The target was acylphosphatase from Apocrita.

Target sequence: MQAVDDPLCREPLISVEFEVFGKVQGVYFPKYVKDICLQLKICGWVKNSKTGTILGKMQGPRALVDQMAQWLTSVGSPGSEIHHCEFTNWETVTKQQYQGFMIRF

Starting nanobody, numbered sequentially like the target: DVQLVESGGGLVQAGGSLRLSCAASGFTSSDSFEYWGRQAPGKGREWVSGIMVLIGYTAYASSVKGRFTISRDNAKNTLYLQMNNLKPEDTALYYCVKLATYYSESTGSLYVPQYWGQGTQVTVSS

Folding the sequences together gives this model.
């Protein structure tokens, strides 16, 4: 039996960076990201960038990272207008490298 | 073959109720984000309500909160929108969207393609 088919095999942990473009600052976007990621037990950080975007990094099980990426692309905080979202530098990691999820300034 | 088919639209008087359904086929996972959007005549698309299937997380646009309820029947692979206390401004083509995620090894990027249904018309008379 392959390790992928083993029910005890852990789902891979994904680390990915994101940048959200649009009318996304001044609408509590980082707070919504933090709250959702804490609920999903995704670790990392998020901030308002100097160029008007939302920047961050998230790490967690692939299924949860997938859902968070989908939220960042399609929903965002109330009042936001998302033009597009870029996800870069994805990789698998052996463990989550941040304690919780933090808003950076 | 991936398809999303909406049903349950129609004409209803203000104050009335409708339940929309979105039947998905060709998808093998219940752990993607799904949402309802709407488009009124001559206006842009508006996000209405979404659900993160894996954890049952739900969200609503402020214009519908308290009146609409999103839900899912995983056994039928069907997304629902219960719409109560309908108003003329709720008149629109309602469509469901299901998201997927693709990881590119060659670019190091993650992509989030969307699959759309054709929509079902809801008309609320005053």
């Amino acid at each position: 039996m392959q390790a992928v088919d083993d029910p005890l095999c852990r789902e891979p942990l994904i680390s990915v960076e994101f940048e959200v473009f649009g009318k996304v600052q001044g609408v509590y976007f980082p707070k919504y990201v933090k709250d959702i990621c804490l609920q999903l037990k995704i670790c990392g950080w998020v901030k308002n960038s100097k160029t008007g975007t939302i920047l961050g990094k998230m790490q967690g099980p692939r299924a949860l990272v997938d859902q968070m990426a989908q939220w960042l692309t399609s929903v965002g905080s109330p009042g936001s207008e998302i033009h597009h979202c870029e996800f870069t530098n994805w990789e698998t990691v052996t463990k989550q490298q941040y304690q919780g999820f933090m808003i950076r300034f | 073959d991936v398809q999303l088919v909406e049903s349950g639209g129609g004409l209803v008087q203000a104050g009335g109720s409708l339940r929309l359904s979105c039947a998905a086929s060709g998808f093998t996972s219940s752990d993607s984000f799904e949402y309802w959007g709407r488009q009124a005549p001559g206006k842009g698309r508006e996000w209405v309500s979404g659900i993160m299937v894996l954890i049952g997380y739900t969200a609503y646009a402020s214009s519908v909160k308290g009146r609409f309820t999103i839900s899912r029947d995983n056994a039928k692979n069907t997304l629902y929108l219960q719409m109560n206390n309908l108003k003329p401004e709720d008149t629109a083509l309602y469509y469901c969207v299901k998201l997927a995620t693709y990881y590119s090894e060659s670019t190091g990027s993650l992509y989030v393609p969307q699959y759309w249904g054709q929509g079902t018309q809801v008309t609320v008379s005053s």

All structures and binding changes came from computational prediction, not from laboratory measurement.

## Mutant 1: L54A

With L54A, binding was expected to decrease sharply relative to the starting design. The binder's CDR2 leucine had rested against helical target residues L64 and Q67, and the mutant could not be placed reliably. Trimming it to a methyl group probably removed packing that this design needed.

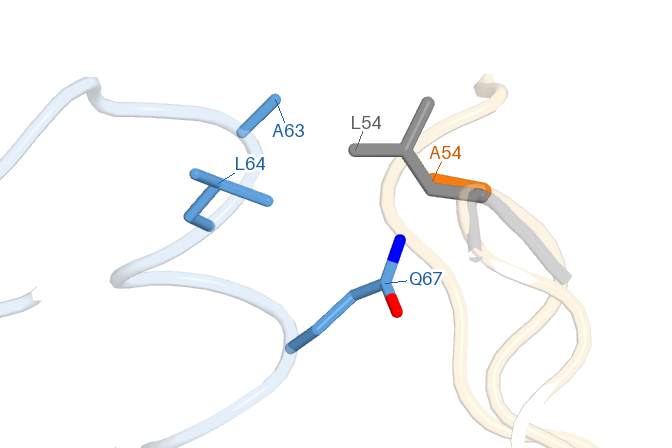
L54A overlaid on the earlier pose near target A63, L64 and Q67, with the old side chain gray, the new one orange and target residues blue. Throughout, dashed lines are the polar contacts of just the one model drawn; the text follows the consensus of the predictions, so the two can differ.

## Mutant 2: S104H and G108R

Together, S104H and G108R made the nanobody a better predicted binder, and this mutant became the incumbent. Both changes lay in CDR3. Histidine kept the serine's backbone hydrogen bond to target W90. Arginine preserved the glycine's main-chain pairing with target loop residues N89 and W90 and added packing against both. Its long aliphatic stem could explain the gain, although the changes were not separated.

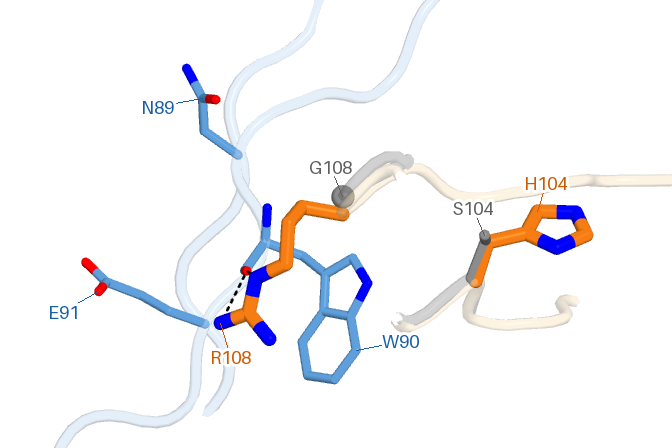
S104H and G108R beside target N89, W90 and E91.

## Mutant 3: D31N

D31N seemed not to matter for predicted binding, so the incumbent stayed. Aspartate and asparagine alike only grazed target Q67 from CDR1. With so little contact, removing the charge apparently had little to affect.

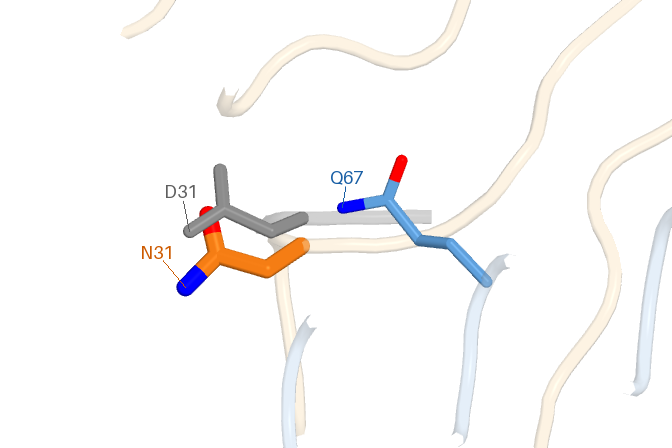
D31N beside target Q67.

## Mutant 4: A100M and V112Y

Predicted binding under A100M and V112Y was severely impaired. In the incumbent's CDR3, A100 had just reached target Q70, while V112 nestled against target Q70, T73 and F87, between helix and strand. No dependable complex emerged. Either larger side chain might have crowded the interface.

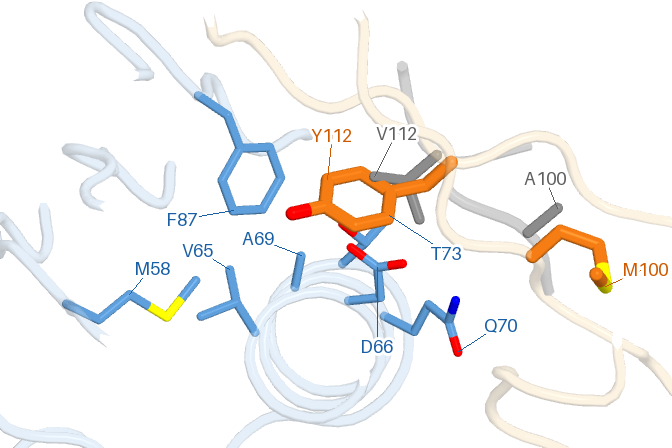
A100M and V112Y on the earlier pose, near target A69, Q70, T73 and F87.

## Mutant 5: Y103D

Once Y103D was introduced, binding was expected to fall far below the incumbent's. The CDR3 tyrosine had lain against target I14, R62, D66 and W90 and hydrogen-bonded to D66. The mutant's placement was uncertain. Aspartate probably could not replace the ring's broad contact, and it would bring a negative charge toward target D66.

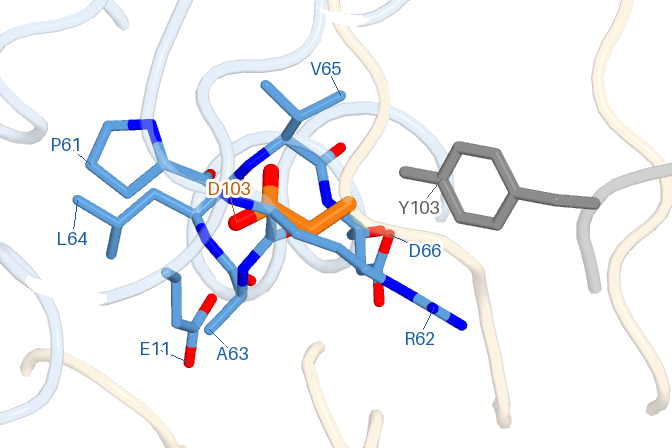
Y103D on the earlier pose, near target R62, V65 and D66.

## Mutant 6: M52K and R108P

Relative to the incumbent, M52K with R108P gave a much poorer predicted binder, with no credible docking. M52 in CDR2 had contacted target L40, Q67 and W71, a largely nonpolar patch unlikely to welcome lysine. R108 had paired its backbone with target N89 and W90, which proline, lacking an amide hydrogen, might disrupt. Either could have been responsible.

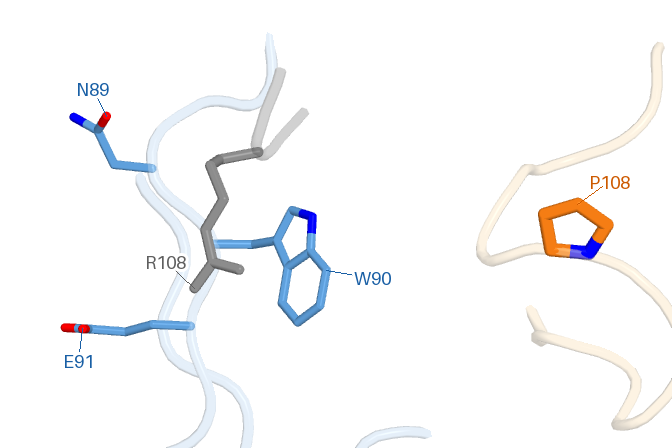
R108P on the earlier pose, near target N89, W90 and E91.

## Mutant 7: S32D

S32D appeared to make little difference to predicted binding and was not kept. The CDR1 serine had skimmed target Q67 and Q70, whereas aspartate packed against Q70 and hydrogen-bonded to it. Binder D31 and S109 gained backbone hydrogen bonds to target Q67 and W90, respectively, and binder I55 reached target Q39. However, binder T101 lost its bond to the target D66 backbone. The added contacts brought no net benefit.

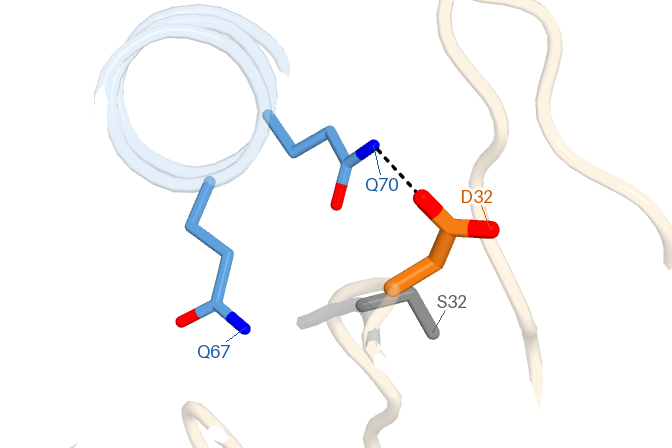
S32D beside target Q67 and Q70.

## Mutant 8: R108T

Modelled binding under R108T was badly impaired. Arginine had provided both packing and main-chain bonds at target N89 and W90, and threonine yielded no trustworthy complex. Lost packing seemed an incomplete explanation, since the starting design had docked with glycine here. Threonine's branching next to the backbone may have disturbed the loop shape needed for pairing.

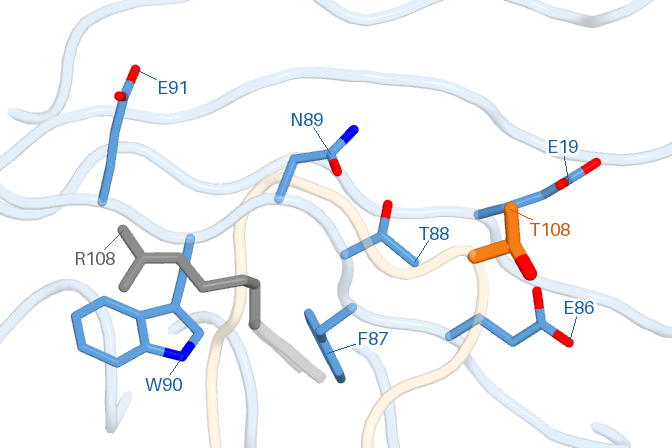
R108T on the earlier pose, near target T88, N89, W90 and E91.

## Mutant 9: F33Y

With F33Y, binding was expected to increase, and the mutant replaced the incumbent. Like phenylalanine, the CDR1 tyrosine made a backbone hydrogen bond to target Q70 and packed against target Q70, W71 and V75. Elsewhere, binder Y57 met target Q39, and binder S109 gained a backbone bond to target W90. The added hydroxyl had no evident partner, so the benefit may have been indirect.

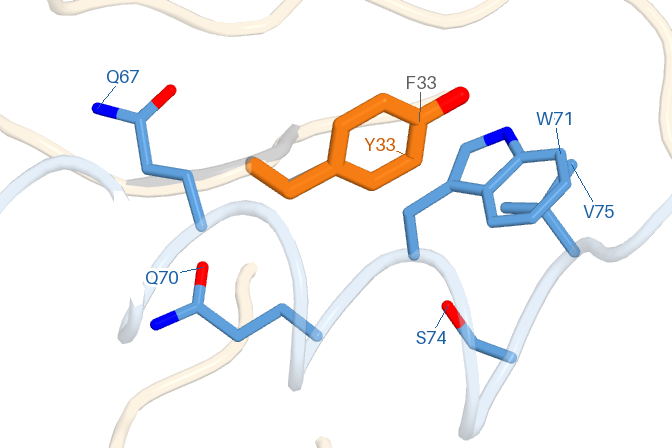
F33Y beside target Q70, W71, S74 and V75.

## Mutant 10: D31N and L54A

D31N with L54A made the nanobody a better predicted binder than the incumbent, and both were carried forward. Where D31 had only brushed target Q67, N31 packed on target A63 and D66, hydrogen-bonded to D66 and made a backbone bond to target Q70. A54 traded the leucine's packing on target A63 and L64 for a backbone bond to target Q67.

Binder Y35 and Q114 gained hydrogen bonds to target S74, and Y35 also met target V75. Binder M52 lost target I36 and W71, and binder Y57 lost I36. Alone, in earlier designs, D31N had been neutral and L54A very damaging in the predictions. Perhaps the smaller alanine let the loops resettle, while the neutral asparagine could approach acidic D66, but the changes kept in between may also have mattered.

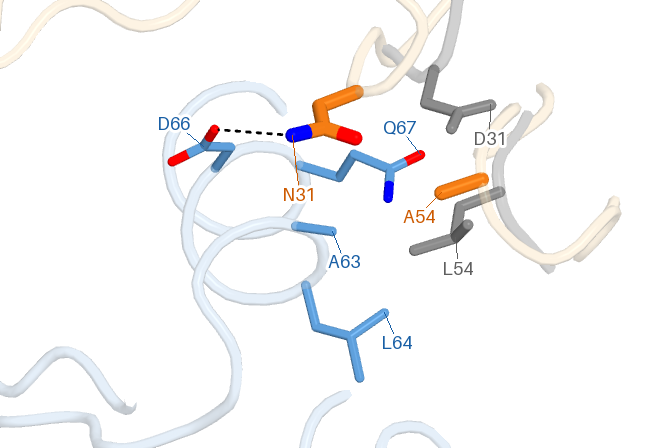
D31N and L54A beside target A63, L64, D66 and Q67.

## Mutant 11: I55L and Y57R

The pair I55L and Y57R seemed to hurt predicted binding greatly. In the incumbent's CDR2, I55 had touched target L64 and Y57 had leaned on target Q39. The mutant's binding mode was unresolved. Altered branching at 55 or a flexible cation replacing the ring at 57 could have loosened this contact with the helices.

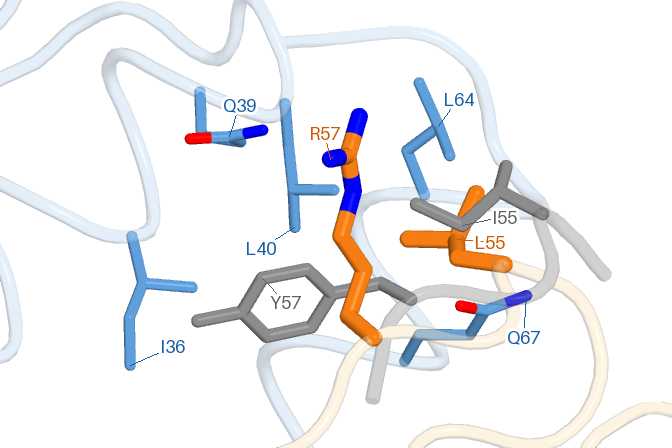
I55L and Y57R near target Q39, L40 and L64.

## Mutant 12: S109Y and Q114A

Predicted binding under S109Y and Q114A was heavily impaired, and no convincing arrangement was found. In CDR3, S109 had made a backbone hydrogen bond to target W90, and Q114 had packed against and hydrogen-bonded to target S74. Alanine could not supply that side-chain bond, and a bulky tyrosine might have displaced the loop. Their shares remained unknown.

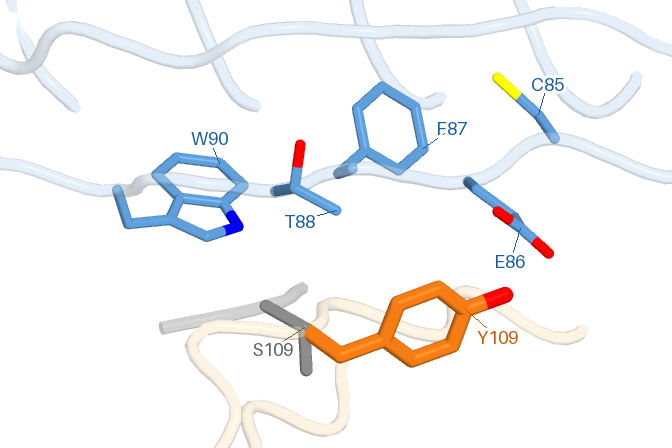
S109Y near target F87, T88 and W90.

## Mutant 13: S32L and Y103N

Once S32L and Y103N were combined, binding was expected to drop steeply. Binder S32 had made only glancing contact with target Q67 and Q70, whereas Y103 had bridged target I14, R62, D66 and W90. No reliable pose remained. The resemblance to Y103D suggested that losing the ring mattered even without adding a charge, though leucine may have contributed.

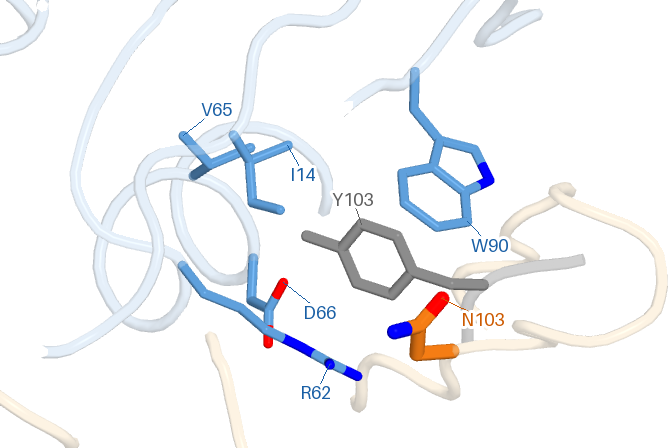
Y103N on the earlier pose, near target I14, R62, D66 and W90.

## Mutant 14: S32D and Y57R

Against the incumbent, S32D with Y57R produced a far poorer predicted binder that could not be docked with confidence. Binder S32 had sat at the fringe of target Q67 and Q70, and Y57 against target Q39. Suspicion fell on Y57R, shared with mutant 11, because S32D had been neutral alone, albeit in an earlier design.

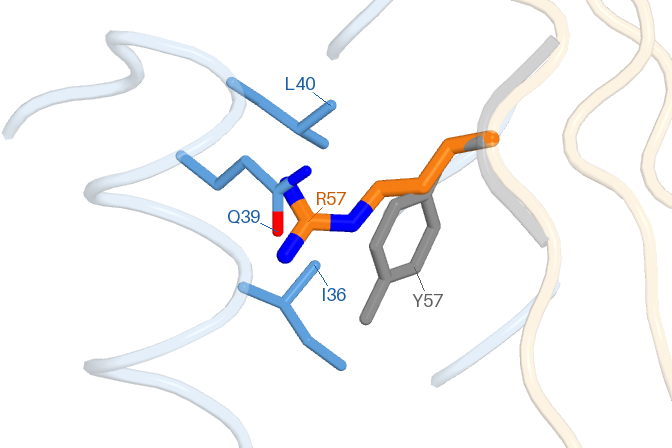
Y57R on the earlier pose, near target I36, Q39 and L40.

## Mutant 15: Y57D and L99Y

Y57D with L99Y appeared to harm predicted binding severely, leaving the complex ill-defined. Binder Y57 had covered target Q39, and L99 in CDR3 had fitted against target Q70 and S74. Aspartate offered less packing surface, while tyrosine demanded more room than leucine. This mutant could not distinguish the two effects.

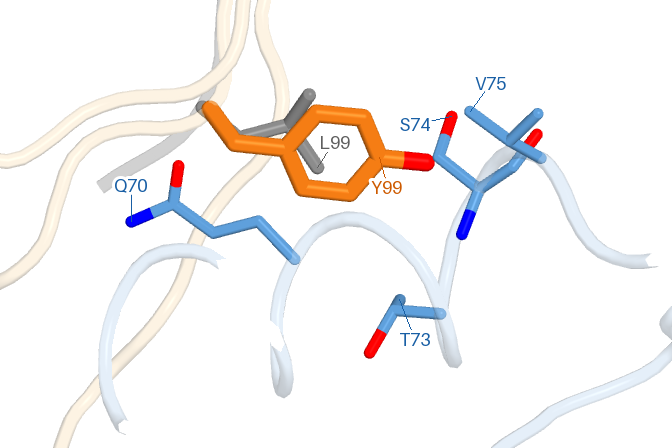
L99Y on the earlier pose, near target Q70, T73 and S74.

## Mutant 16: Y35H and V112N

Under Y35H and V112N, modelled binding was greatly impaired and no firm placement emerged. Y35 in CDR1 had hydrogen-bonded to target S74 and packed on S74 and V75, which the shorter histidine might not reach. Binder V112 had sat among target A69, Q70, T73 and F87, a partly hydrophobic site probably ill suited to asparagine. Neither change was isolated.

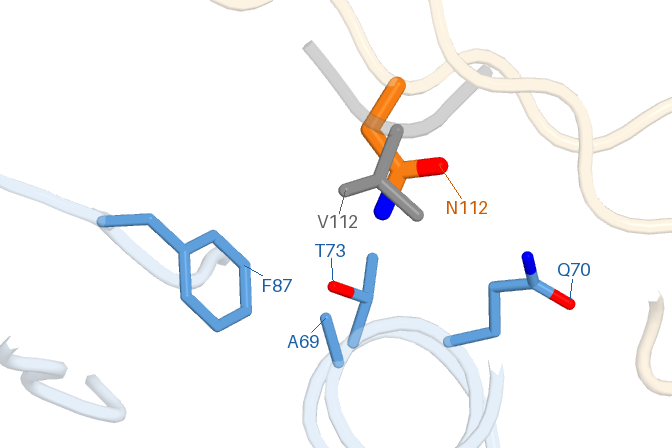
V112N on the earlier pose, near target A69, Q70, T73 and F87.

## Mutant 17: S32F and Y35H

With S32F and Y35H, binding was expected to decrease substantially, and the docking was unreliable. Phenylalanine put a large ring where binder S32 had scarcely met target Q67 and Q70. Histidine again removed the tyrosine that engaged target S74 and V75. The recurrence pointed toward Y35H, but crowding at 32 was also plausible.

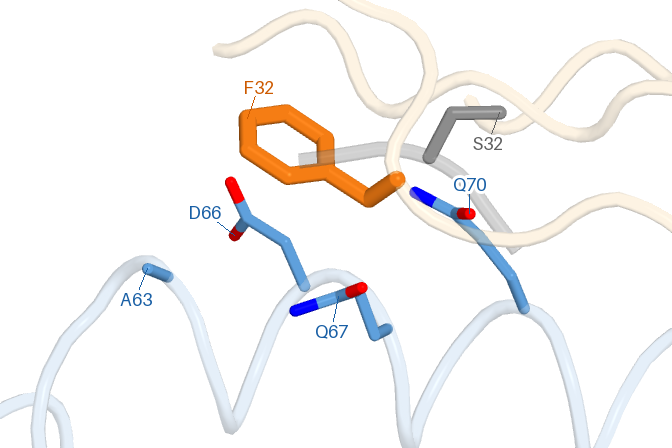
S32F on the earlier pose, near target D66, Q67 and Q70.

## Mutant 18: T101K

T101K made the nanobody a much weaker predicted binder than the incumbent. The CDR3 threonine had packed on target D66 and hydrogen-bonded to both its backbone and target Q70. Lysine gave no dependable complex, despite the nearby acid. A short hydroxyl-bearing side chain apparently suited this close approach to the helix better than a long cation.

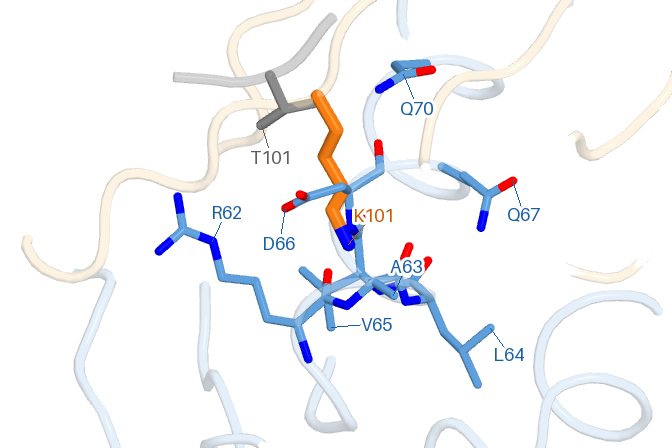
T101K on the earlier pose, near target D66, Q67 and Q70.

## Mutant 19: L99Y

L99Y alone seemed to hurt predicted binding drastically. The binder's leucine had rested on target Q70 and S74, and tyrosine left the pose undetermined, probably because its rigid ring did not fit against the helix. This change could have accounted for mutant 15, leaving the effect of Y57D unknown.

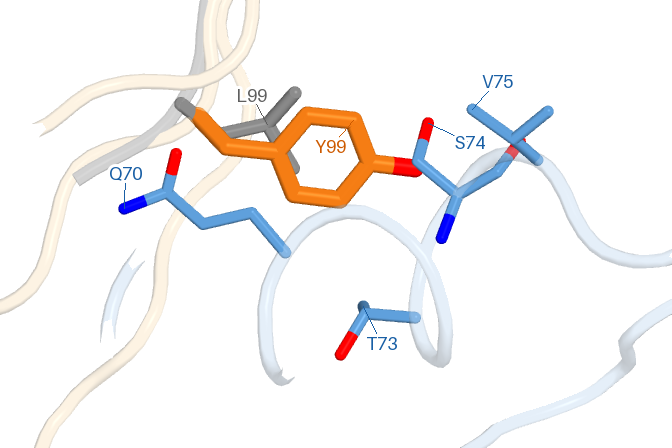
L99Y on the earlier pose, near target Q70, S74 and V75.

## What the predictions favored

Mutant 10 was the best design overall, carrying D31N, F33Y, L54A, S104H and G108R. Its interface was modelled with confidence, and its predicted binding was far better than the starting design's.

Final sequence: DVQLVESGGGLVQAGGSLRLSCAASGFTSSNSYEYWGRQAPGKGREWVSGIMVAIGYTAYASSVKGRFTISRDNAKNTLYLQMNNLKPEDTALYYCVKLATYYHESTRSLYVPQYWGQGTQVTVSS

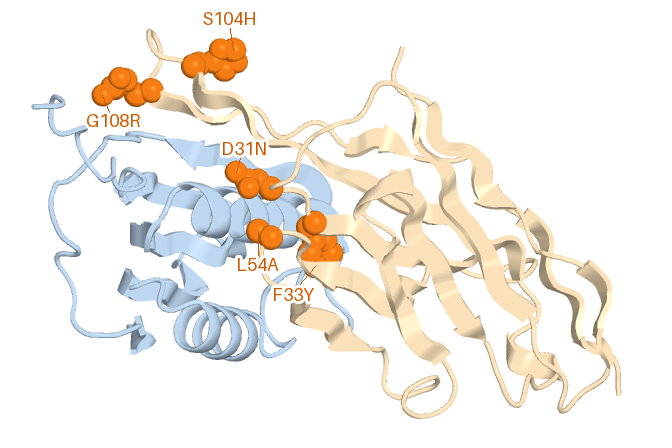
The whole final complex, with the target pale blue, the binder pale orange and side chains that differ from the start as orange spheres.

The predictions favored a binder that followed the target helix from R62 to V75 while pairing its CDR3 backbone with target F87, N89 and W90. Single changes gave the clearest preferences: a large aromatic at binder 103, a short hydroxyl-bearing residue at 101, leucine over tyrosine at 99, tyrosine over phenylalanine at 33, and arginine over threonine at 108.

Less directly, they favored nonpolar binder residues M52, I55, L110 and V112, the ring of Y57 against target Q39, and Y35 and Q114 as hydrogen-bond partners for target S74. Neutral N31 beside target D66 and small A54 were favored as a pair, in a design already holding Y33, H104 and R108.

The predictions argued against stripping the ring from 103, adding bulk at 99 or 101, constraining the backbone at 108, or assuming that a change would behave alike in every background.